The target was a DUF192 domain-containing protein from Actinomycetota, and its sequence here may represent just one domain.

Target sequence: MPWLLLEEKVLSSIEIGSNKSFVGQSIHSEGESEETQLVMSTKLIHTFGKVESMDFVFLDESFKILEIKTLAPSRIRFSPLKTKSIVKTNEGNALRWGVQADDILEIRS

Starting binder, a 94-residue helical minibinder: MREEVLREIEEEEEEVEEEFAEVGGGPIPREILRALYEVARQRERIDDVLDRIDRARAEDEEEPVEELEEELEELAEEMLEVLREALEIIRRQR

Modelled complex:
């Protein structure tokens, strides 16, 4: 089970997503395996099919945080330029983790 | 060096986001999906050029950077046109 870290601190378990659609990412619509997912290679995210807001952490190729956004249901958001991957998680988790722009995240197996 | 152009793109993207929020919670109309797809394709081109600029600067190769920055400006102008077209399409669906 992969883990998401900031420096030496474990923030969460994380599931590596396989959907690579560049318009609208898959909404987690089936039974949940993890609340936190890594989504790859998307220029646009959306929250269709969700009933609650979601936190999105946009990362560059070095896993540095470019932007953190909470998105209400039924919205779209363009990824910041140079985004290579996105951490999608439940509303409030980014704040609980204490992450902010320019922090560098890491994923370990 | 075109922070002003990139900021202009961000402003247009925000306007698209705001207008899209007014379309409602039903399925996304097919015409809007096509417009968003075109925006995403243009974003890939811009991101590729930005990556190449970063790599050229890391290798201290100033001449390719100048050519890439010209390409970036052209792509950014095209991006603004694609964003404005998407905005018109979204507004027609309201």
């Amino acid at each position: 089970m992969p883990w998401l870290l900031l420096e030496e601190k474990v923030l969460s378990s994380i599931e590596i997503g396989s959907n690579k659609s560049f318009v609208g990412q898959s909404i987690h619509s089936e039974g949940e395996s993890e609340e936190t997912q890594l989504v790859m290679s998307t220029k646009l995210i959306h929250t269709f099919g969700k009933v609650e807001s979601m936190d999105f952490v946009f990362l560059d190729e070095s896993f540095k945080i470019l932007e953190i956004k909470t998105l209400a249901p039924s919205r779209i958001r363009f990824s910041p330029l140079k985004t290579k991957s996105i951490v999608k998680t439940n509303e409030g988790n980014a704040l609980r983790w204490g992450v902010q722009a320019d922090d560098i995240l890491e994923i370990r197996s | 060096m075109r922070e002003e152009v990139l900021r202009e793109i961000e402003e247009e993207e925000e306007e698209v986001e705001e207008e899209f929020a007014e379309v409602g919670g039903g399925p996304i109309p097919r015409e809007i999906l096509r417009a968003l797809y075109e925006v995403a394709r243009q974003r890939e081109r811009i991101d590729d050029v930005l990556d190449r600029i970063d790599r050229a600067r890391a290798e201290d190769e100033e001449e390719p950077v100048e050519e890439l920055e010209e390409e970036l400006e052209e792509l950014a102008e095209e991006m603004l046109e694609v964003l404005r077209e998407a905005l018109e399409i979204i507004r027609r669906q309201r």

The site combined the target's hydrophobic Phe22, Leu44, Phe48, Ile76, Phe78 and Leu81 with its basic Lys43, Arg75, Arg77, Lys82 and Lys84. The binder faced it mainly with helices 1 and 2. All structures and outcomes were computed, and none was confirmed by experiment. Each mutant was built from and compared with the reference, the best design up to that point.

## Mutant 1: p.Leu6Phe and p.Ala21Gly

In binder helix 1, Leu6 rested against target Leu81 and Ala21 against target Arg75. Together, p.Leu6Phe and p.Ala21Gly were predicted to be harmless, with no real gain, so the starting design remained the reference. Phe6 still met Leu81, and the Gly21 backbone hydrogen-bonded to Arg75. Binder Tyr37 lost contact with target Phe22, as did binder Leu50 with Leu81, so small gains and losses may have cancelled.

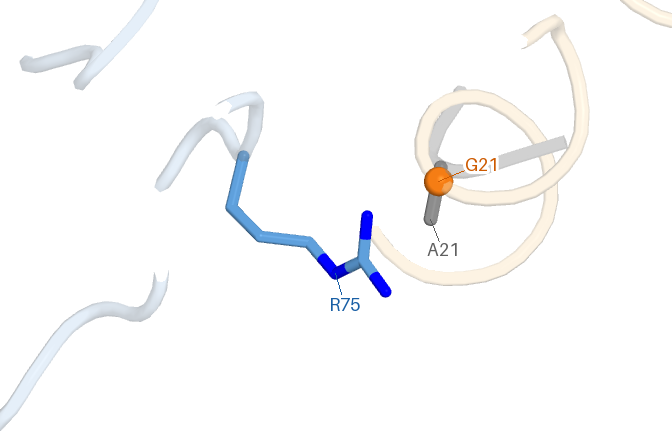
The p.Ala21Gly swap beside target Arg75, with the old side chain in gray, the new one in orange and target residues in blue. Only one of the repeated predictions is pictured each time, with dashes for its possible hydrogen bonds; the discussion ignores those that don't recur across predictions.

## Mutant 2: p.Ala21Gly

Made alone, p.Ala21Gly removed the methyl group that lay against target Arg75. It was predicted to be tolerated, and the reference stood. Gly21 only grazed Arg75, and binder Tyr37 again left target Phe22, suggesting that neither contact contributed much.

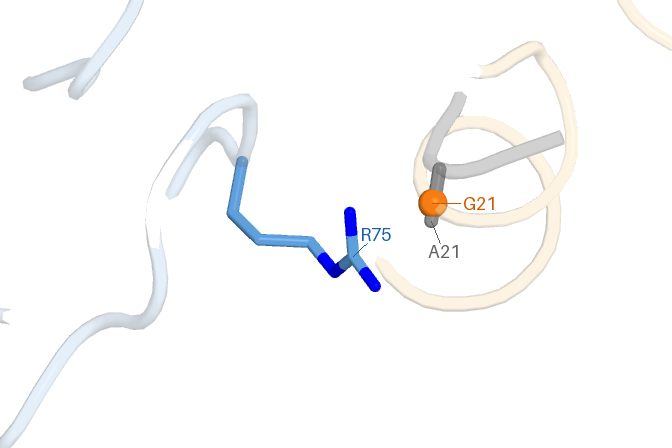
The p.Ala21Gly swap with target Arg75.

## Mutant 3: p.Glu17Gln and p.Leu36Glu

Glu17 in binder helix 1 lay along target Ile76, Arg77 and Phe78, forming a salt bridge with Arg77 and a hydrogen bond to the Phe78 backbone. Leu36 in helix 2 touched target Leu44 and Ile76. Combining p.Glu17Gln with p.Leu36Glu was predicted to be severely damaging, and both were dropped. The binder could no longer be placed reliably. Losing a salt bridge or forcing a charge against hydrophobic residues could each explain this.

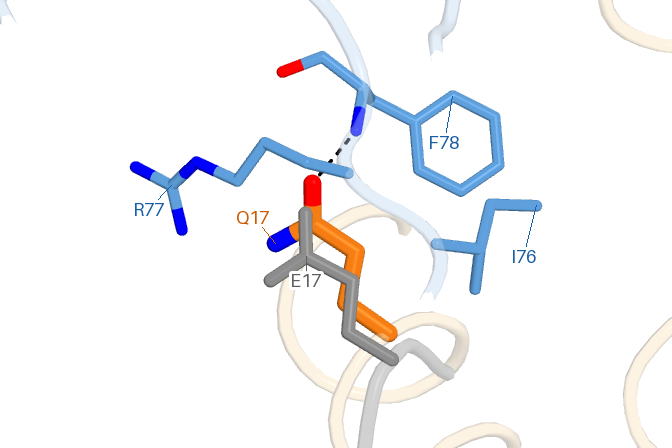
The p.Glu17Gln swap with target Ile76, Arg77 and Phe78.

## Mutant 4: p.Glu13Gln

The swap p.Glu13Gln neutralized a helix 1 side chain that lay against target Phe78. It was predicted to be helpful, and this mutant became the reference. Gln13 kept the contact, while binder Leu33 gained one with target Phe22. An amide probably suited the aromatic surface better, because it costs less to shield from water than a carboxylate.

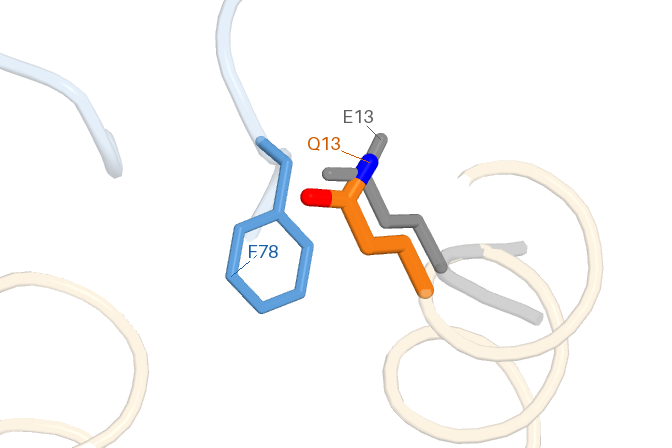
The p.Glu13Gln swap with target Phe78.

## Mutant 5: p.Glu44Tyr

Glu44 in binder helix 2 leaned on target Lys43. Its replacement through p.Glu44Tyr was predicted to be harmless but brought no advantage and was not kept. Tyr44 retained that contact and hydrogen-bonded to the backbone of target Ser41, while binder Leu33 and Leu36 lost touch with target Phe22. A negative charge seemed dispensable here.

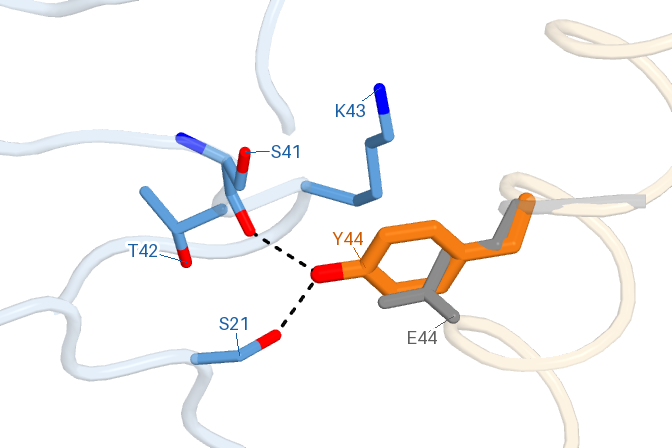
The p.Glu44Tyr swap with target Ser21, Ser41, Thr42 and Lys43.

## Mutant 6: p.Leu6Tyr and p.Glu17Ile

The swap p.Leu6Tyr altered the binder's helix 1 contact with target Leu81, while p.Glu17Ile replaced the acid that bonded to target Arg77 and the Phe78 backbone. The pair was predicted to be very harmful and was discarded. No dependable binding arrangement emerged. Isoleucine can form neither of glutamate's polar bonds, making position 17 the likelier cause, although the swaps were not separated.

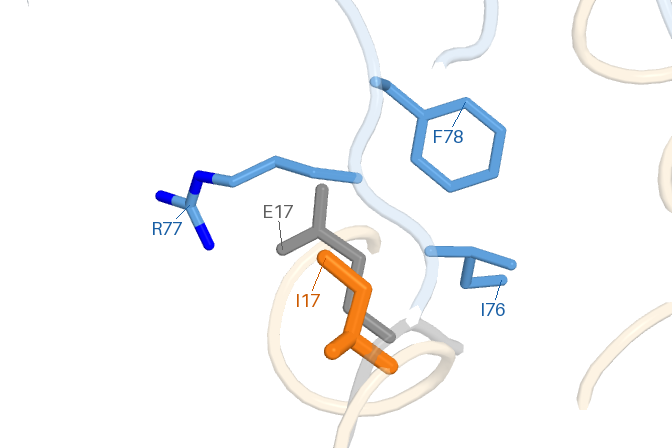
The p.Glu17Ile swap with target Ile76, Arg77 and Phe78.

## Mutant 7: p.Leu83Glu

Leu83 in binder helix 3 only brushed target Phe78. The prediction for p.Leu83Glu was that it was damaging, so leucine stayed. Glu83 had no consistent target partner, and binder Leu33 and Leu36 lost target Phe22. The direct contacts explained little; the charge may have disturbed packing among the binder's own helices.

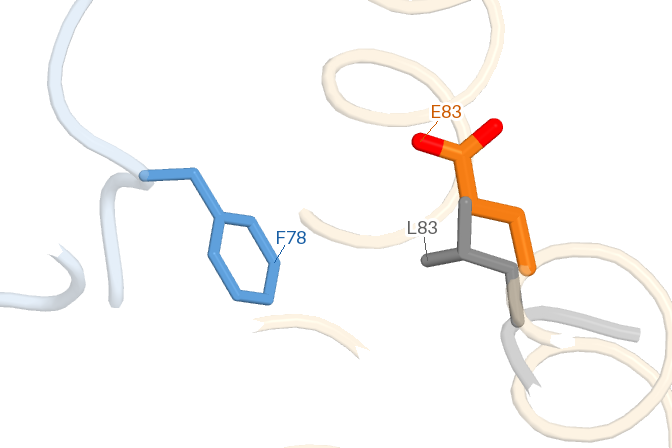
The p.Leu83Glu swap with target Phe78.

## Mutant 8: p.Asp47Gln

Asp47 in binder helix 2 lay against target Lys43 and formed a salt bridge with it. Substituting an amide, p.Asp47Gln, was predicted to be harmful and was rejected. Gln47 instead touched target Lys82 and hydrogen-bonded to its backbone. Binder Arg43 traded its contact with Lys43 for one with target Phe78, and binder Leu33 and Leu36 left target Phe22. The new hydrogen bond apparently could not replace the charge pair.

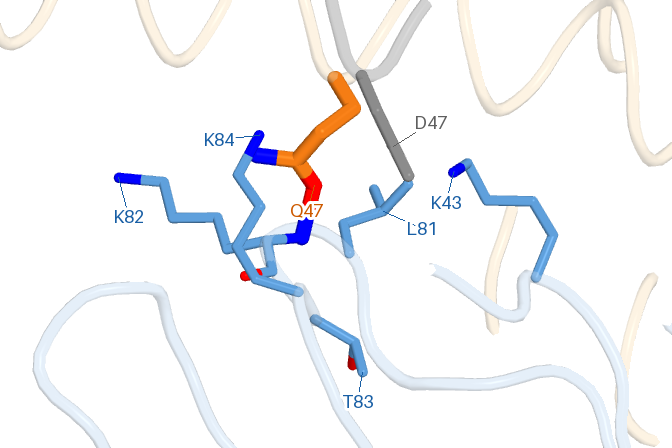
The p.Asp47Gln swap with target Lys43, Leu81, Lys82, Thr83 and Lys84.

## Mutant 9: p.Arg43Leu

Arg43 in binder helix 2 touched target Lys43 and Leu81 and hydrogen-bonded to the backbone of target Ser79 and Pro80. The swap p.Arg43Leu was predicted to be advantageous and joined Gln13 in a new reference. Leu43 gave up those hydrogen bonds and nestled against Lys43 and target Phe78. Binder Ile46 and Asp47 gained contact with Leu81, and Asp47 bonded to the target Lys82 backbone, though binder Leu36 lost target Phe22. Leucine probably fitted the nonpolar surface better while removing a positive charge from a basic neighborhood.

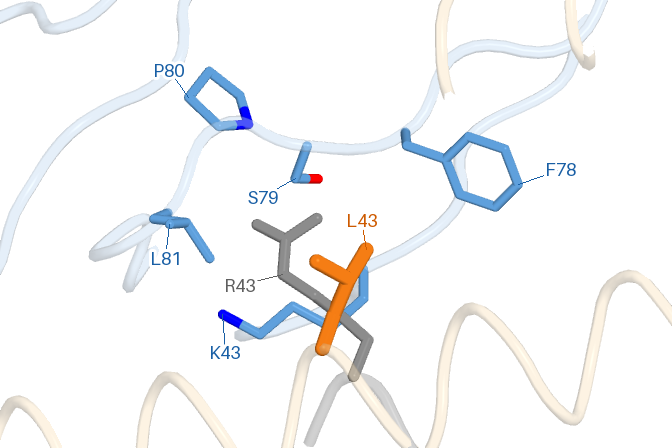
The p.Arg43Leu swap with target Lys43, Phe78, Ser79, Pro80 and Leu81.

## Mutant 10: p.Val16Asn

With p.Val16Asn, a polar side chain replaced a helix 1 valine that pressed against target Phe78. This was predicted to be highly damaging, and the reference was unchanged. Asn16 scarcely reached the ring, although binder Leu36 gained contacts with it and with target Leu44. Unlike position 13, this position seemed to need hydrophobic packing, and asparagine is also a poor helix former.

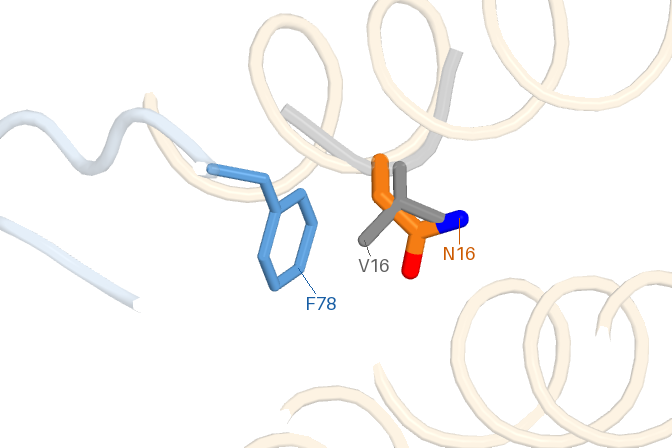
The p.Val16Asn swap with target Phe78.

## Mutant 11: p.Val39Tyr

Val39 met target Phe78 from binder helix 2. Enlarging it through p.Val39Tyr was predicted to be strongly harmful, so valine was retained. Tyr39 still touched Phe78, and binder Leu36 gained target Leu44. However, binder Leu43, Ile46 and Asp47 lost their packing against target Phe78, Leu81 and Lys43, respectively. The bulky ring probably propped the helix away from the surface.

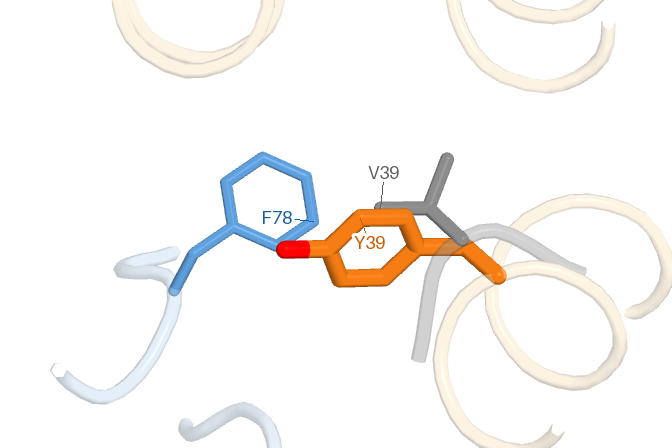
The p.Val39Tyr swap with target Phe78.

## Mutant 12: p.Ala21Trp and p.Asp47Trp

Binder Ala21 touched target Arg75, while binder Asp47 contacted target Leu81, paired with Lys43 and bonded to the Lys82 backbone. Introducing p.Ala21Trp and p.Asp47Trp was predicted to be very damaging, and neither went forward. Trp21 stayed against Arg75, and Trp47 spread over target Lys43, Ser79, Pro80, Leu81 and Thr83. The binder shifted, losing contacts that included the salt bridge from its Asp51 to target Lys84. Crowding by either ring, or the missing acid, could have been responsible.

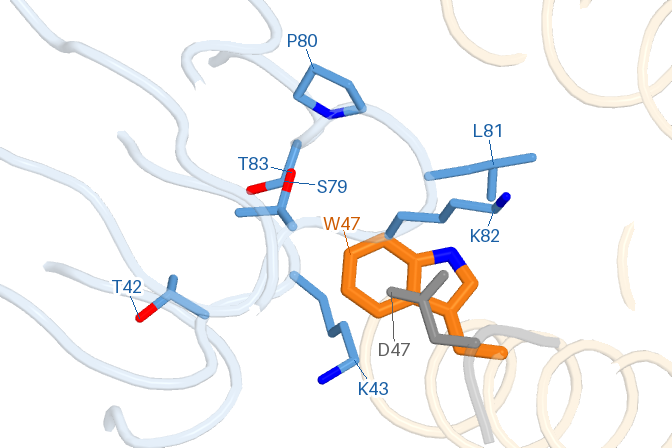
The p.Asp47Trp swap with target Thr42, Lys43, Ser79, Pro80, Leu81, Lys82 and Thr83.

## Mutant 13: p.Leu6Tyr and p.Ile46Met

Both p.Leu6Tyr and p.Ile46Met faced target Leu81, which Leu6 in binder helix 1 now only skimmed and Ile46 in helix 2 contacted directly. The combination was predicted to be helpful, and both swaps entered the reference. Tyr6 and Met46 each settled against Leu81. A longer ring and a flexible chain may have enclosed it more fully, but neither could be credited alone. The result also strengthened the suspicion that Ile17 had caused the loss in mutant 6.

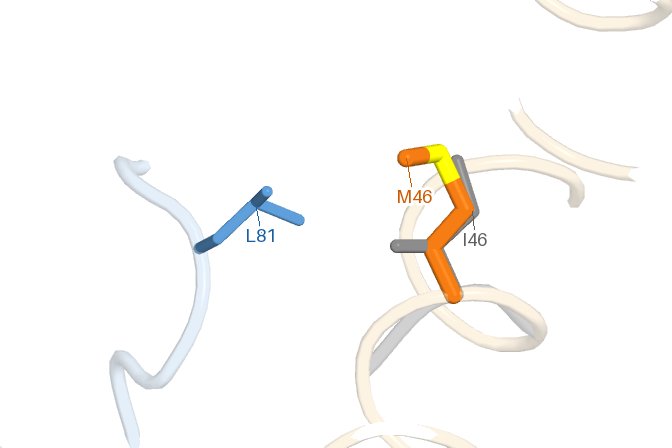
The p.Ile46Met swap with target Leu81.

## Mutant 14: p.Ile28Val

Ile28, in the binder loop between helices 1 and 2, touched target Phe22 and Phe48. Trimming it with p.Ile28Val was predicted to be tolerated, without benefit, and the reference kept isoleucine. Val28 held only Phe48, so the reach to Phe22 appeared to add little.

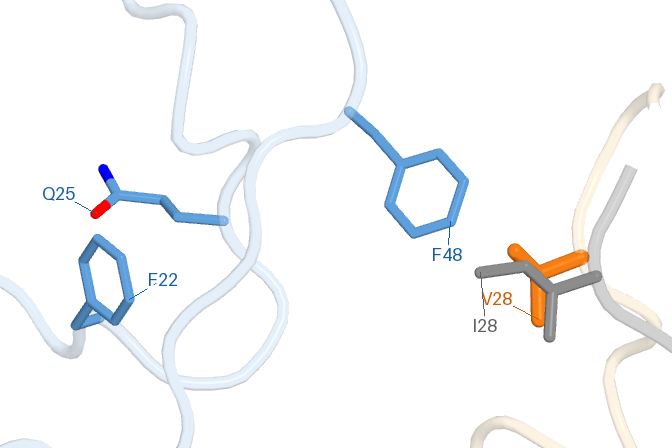
The p.Ile28Val swap with target Phe22, Gln25 and Phe48.

## Mutant 15: p.Leu72Phe

The swap p.Leu72Phe changed a helix 3 residue that had no regular contact with the target. Predicted to be harmless and essentially neutral, it was not adopted. Phe72 just reached target Leu81, while binder Tyr6 lost its contact there, perhaps exchanging one peripheral interaction for another.

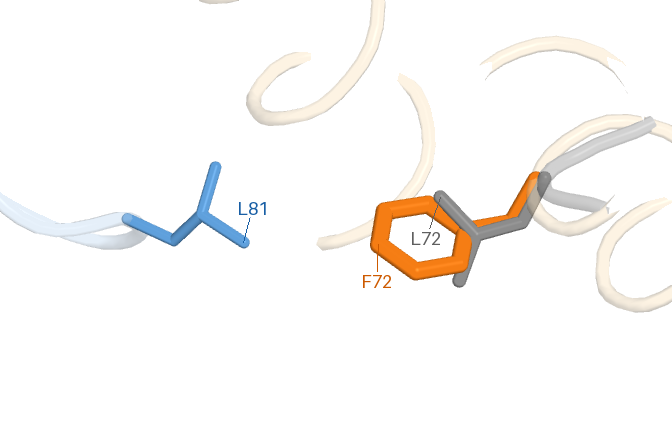
The p.Leu72Phe swap with target Leu81.

## Mutant 16: p.Asp47Ala

Binder Asp47 still engaged target Lys43, Leu81 and the Lys82 backbone when p.Asp47Ala shortened it to a methyl group. The swap was predicted to be harmful and was set aside. Ala47 hardly touched Lys43 or Leu81 and lost both polar bonds. Binder Glu44 also left Lys43, and binder Ile28 and Leu33 left target Phe22. Since alanine adds no bulk, the result pointed to the value of the carboxylate itself.

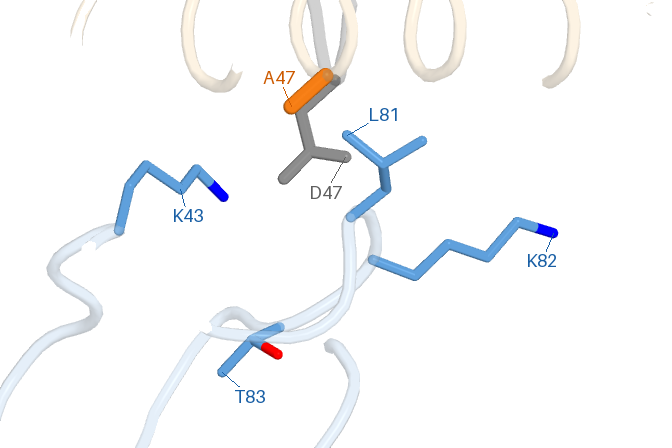
The p.Asp47Ala swap with target Lys43, Leu81, Lys82 and Thr83.

## Mutant 17: p.Asp47Arg

The swap p.Asp47Arg reversed the charge of the binder's salt-bridge partner for target Lys43. It was predicted to be severely damaging, and aspartate remained. Arg47 touched target Thr83 and hydrogen-bonded to the backbone of Leu81 and Thr83, but its positive charge sat near Lys43. Binder Ile28 and Leu33 again lost target Phe22. Repulsion plausibly explained why this cost more than the neutral glutamine or alanine.

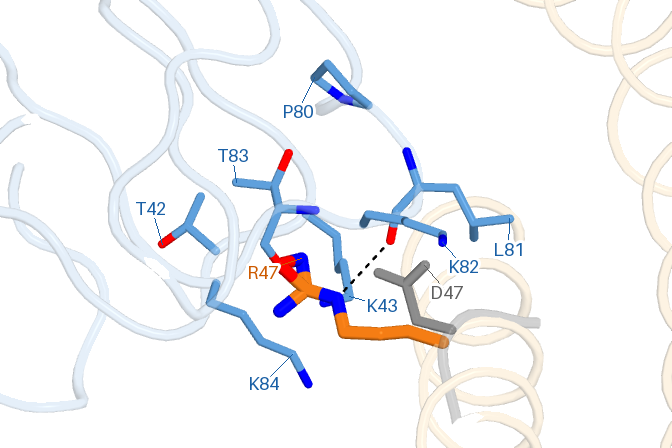
The p.Asp47Arg swap with target Thr42, Lys43, Pro80, Leu81, Lys82, Thr83 and Lys84.

## What the predictions favored

The best design was mutant 13, carrying p.Leu6Tyr, p.Glu13Gln, p.Arg43Leu and p.Ile46Met. Its interface was modelled with confidence and predicted to be far better than the starting one.

Final sequence: MREEVYREIEEEQEEVEEEFAEVGGGPIPREILRALYEVARQLERMDDVLDRIDRARAEDEEEPVEELEEELEELAEEMLEVLREALEIIRRQR

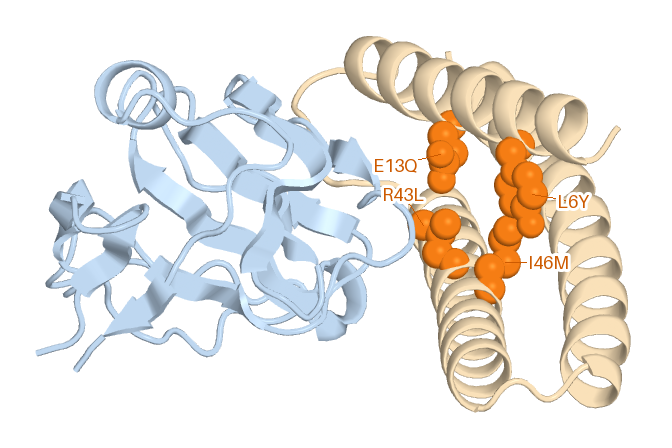
The final complex, with the target in pale blue, the binder in pale orange and side chains that differ from the start as orange spheres.

The predictions favored uncharged, closely fitting side chains around target Phe78: compact valines at binder positions 16 and 39, leucine at 43 and glutamine at 13. Around target Leu81, they favored binder Tyr6 and Met46 as a pair, alongside Leu50. Binder Phe20, Ile28, Leu33 and Leu36 covered the hydrophobic surface at target Phe22, Phe48 and Ile76.

The target's basic residues were met by acids. Binder Asp47, opposite Lys43, had the clearest support, since every replacement tried fared worse. Binder Glu17, opposite Arg77, also appeared important, though it was never changed alone. Binder Asp51 and Asp54 paired with Lys84 and Lys82 but were not varied. Positions 21, 28, 44 and 72 each accepted a swap with little predicted effect.

The predictions argued against a positive charge near target Lys43, a polar residue at binder position 16, a bulky ring at 39, an acid at 83, and giving up the salt bridges at 47 and probably 17.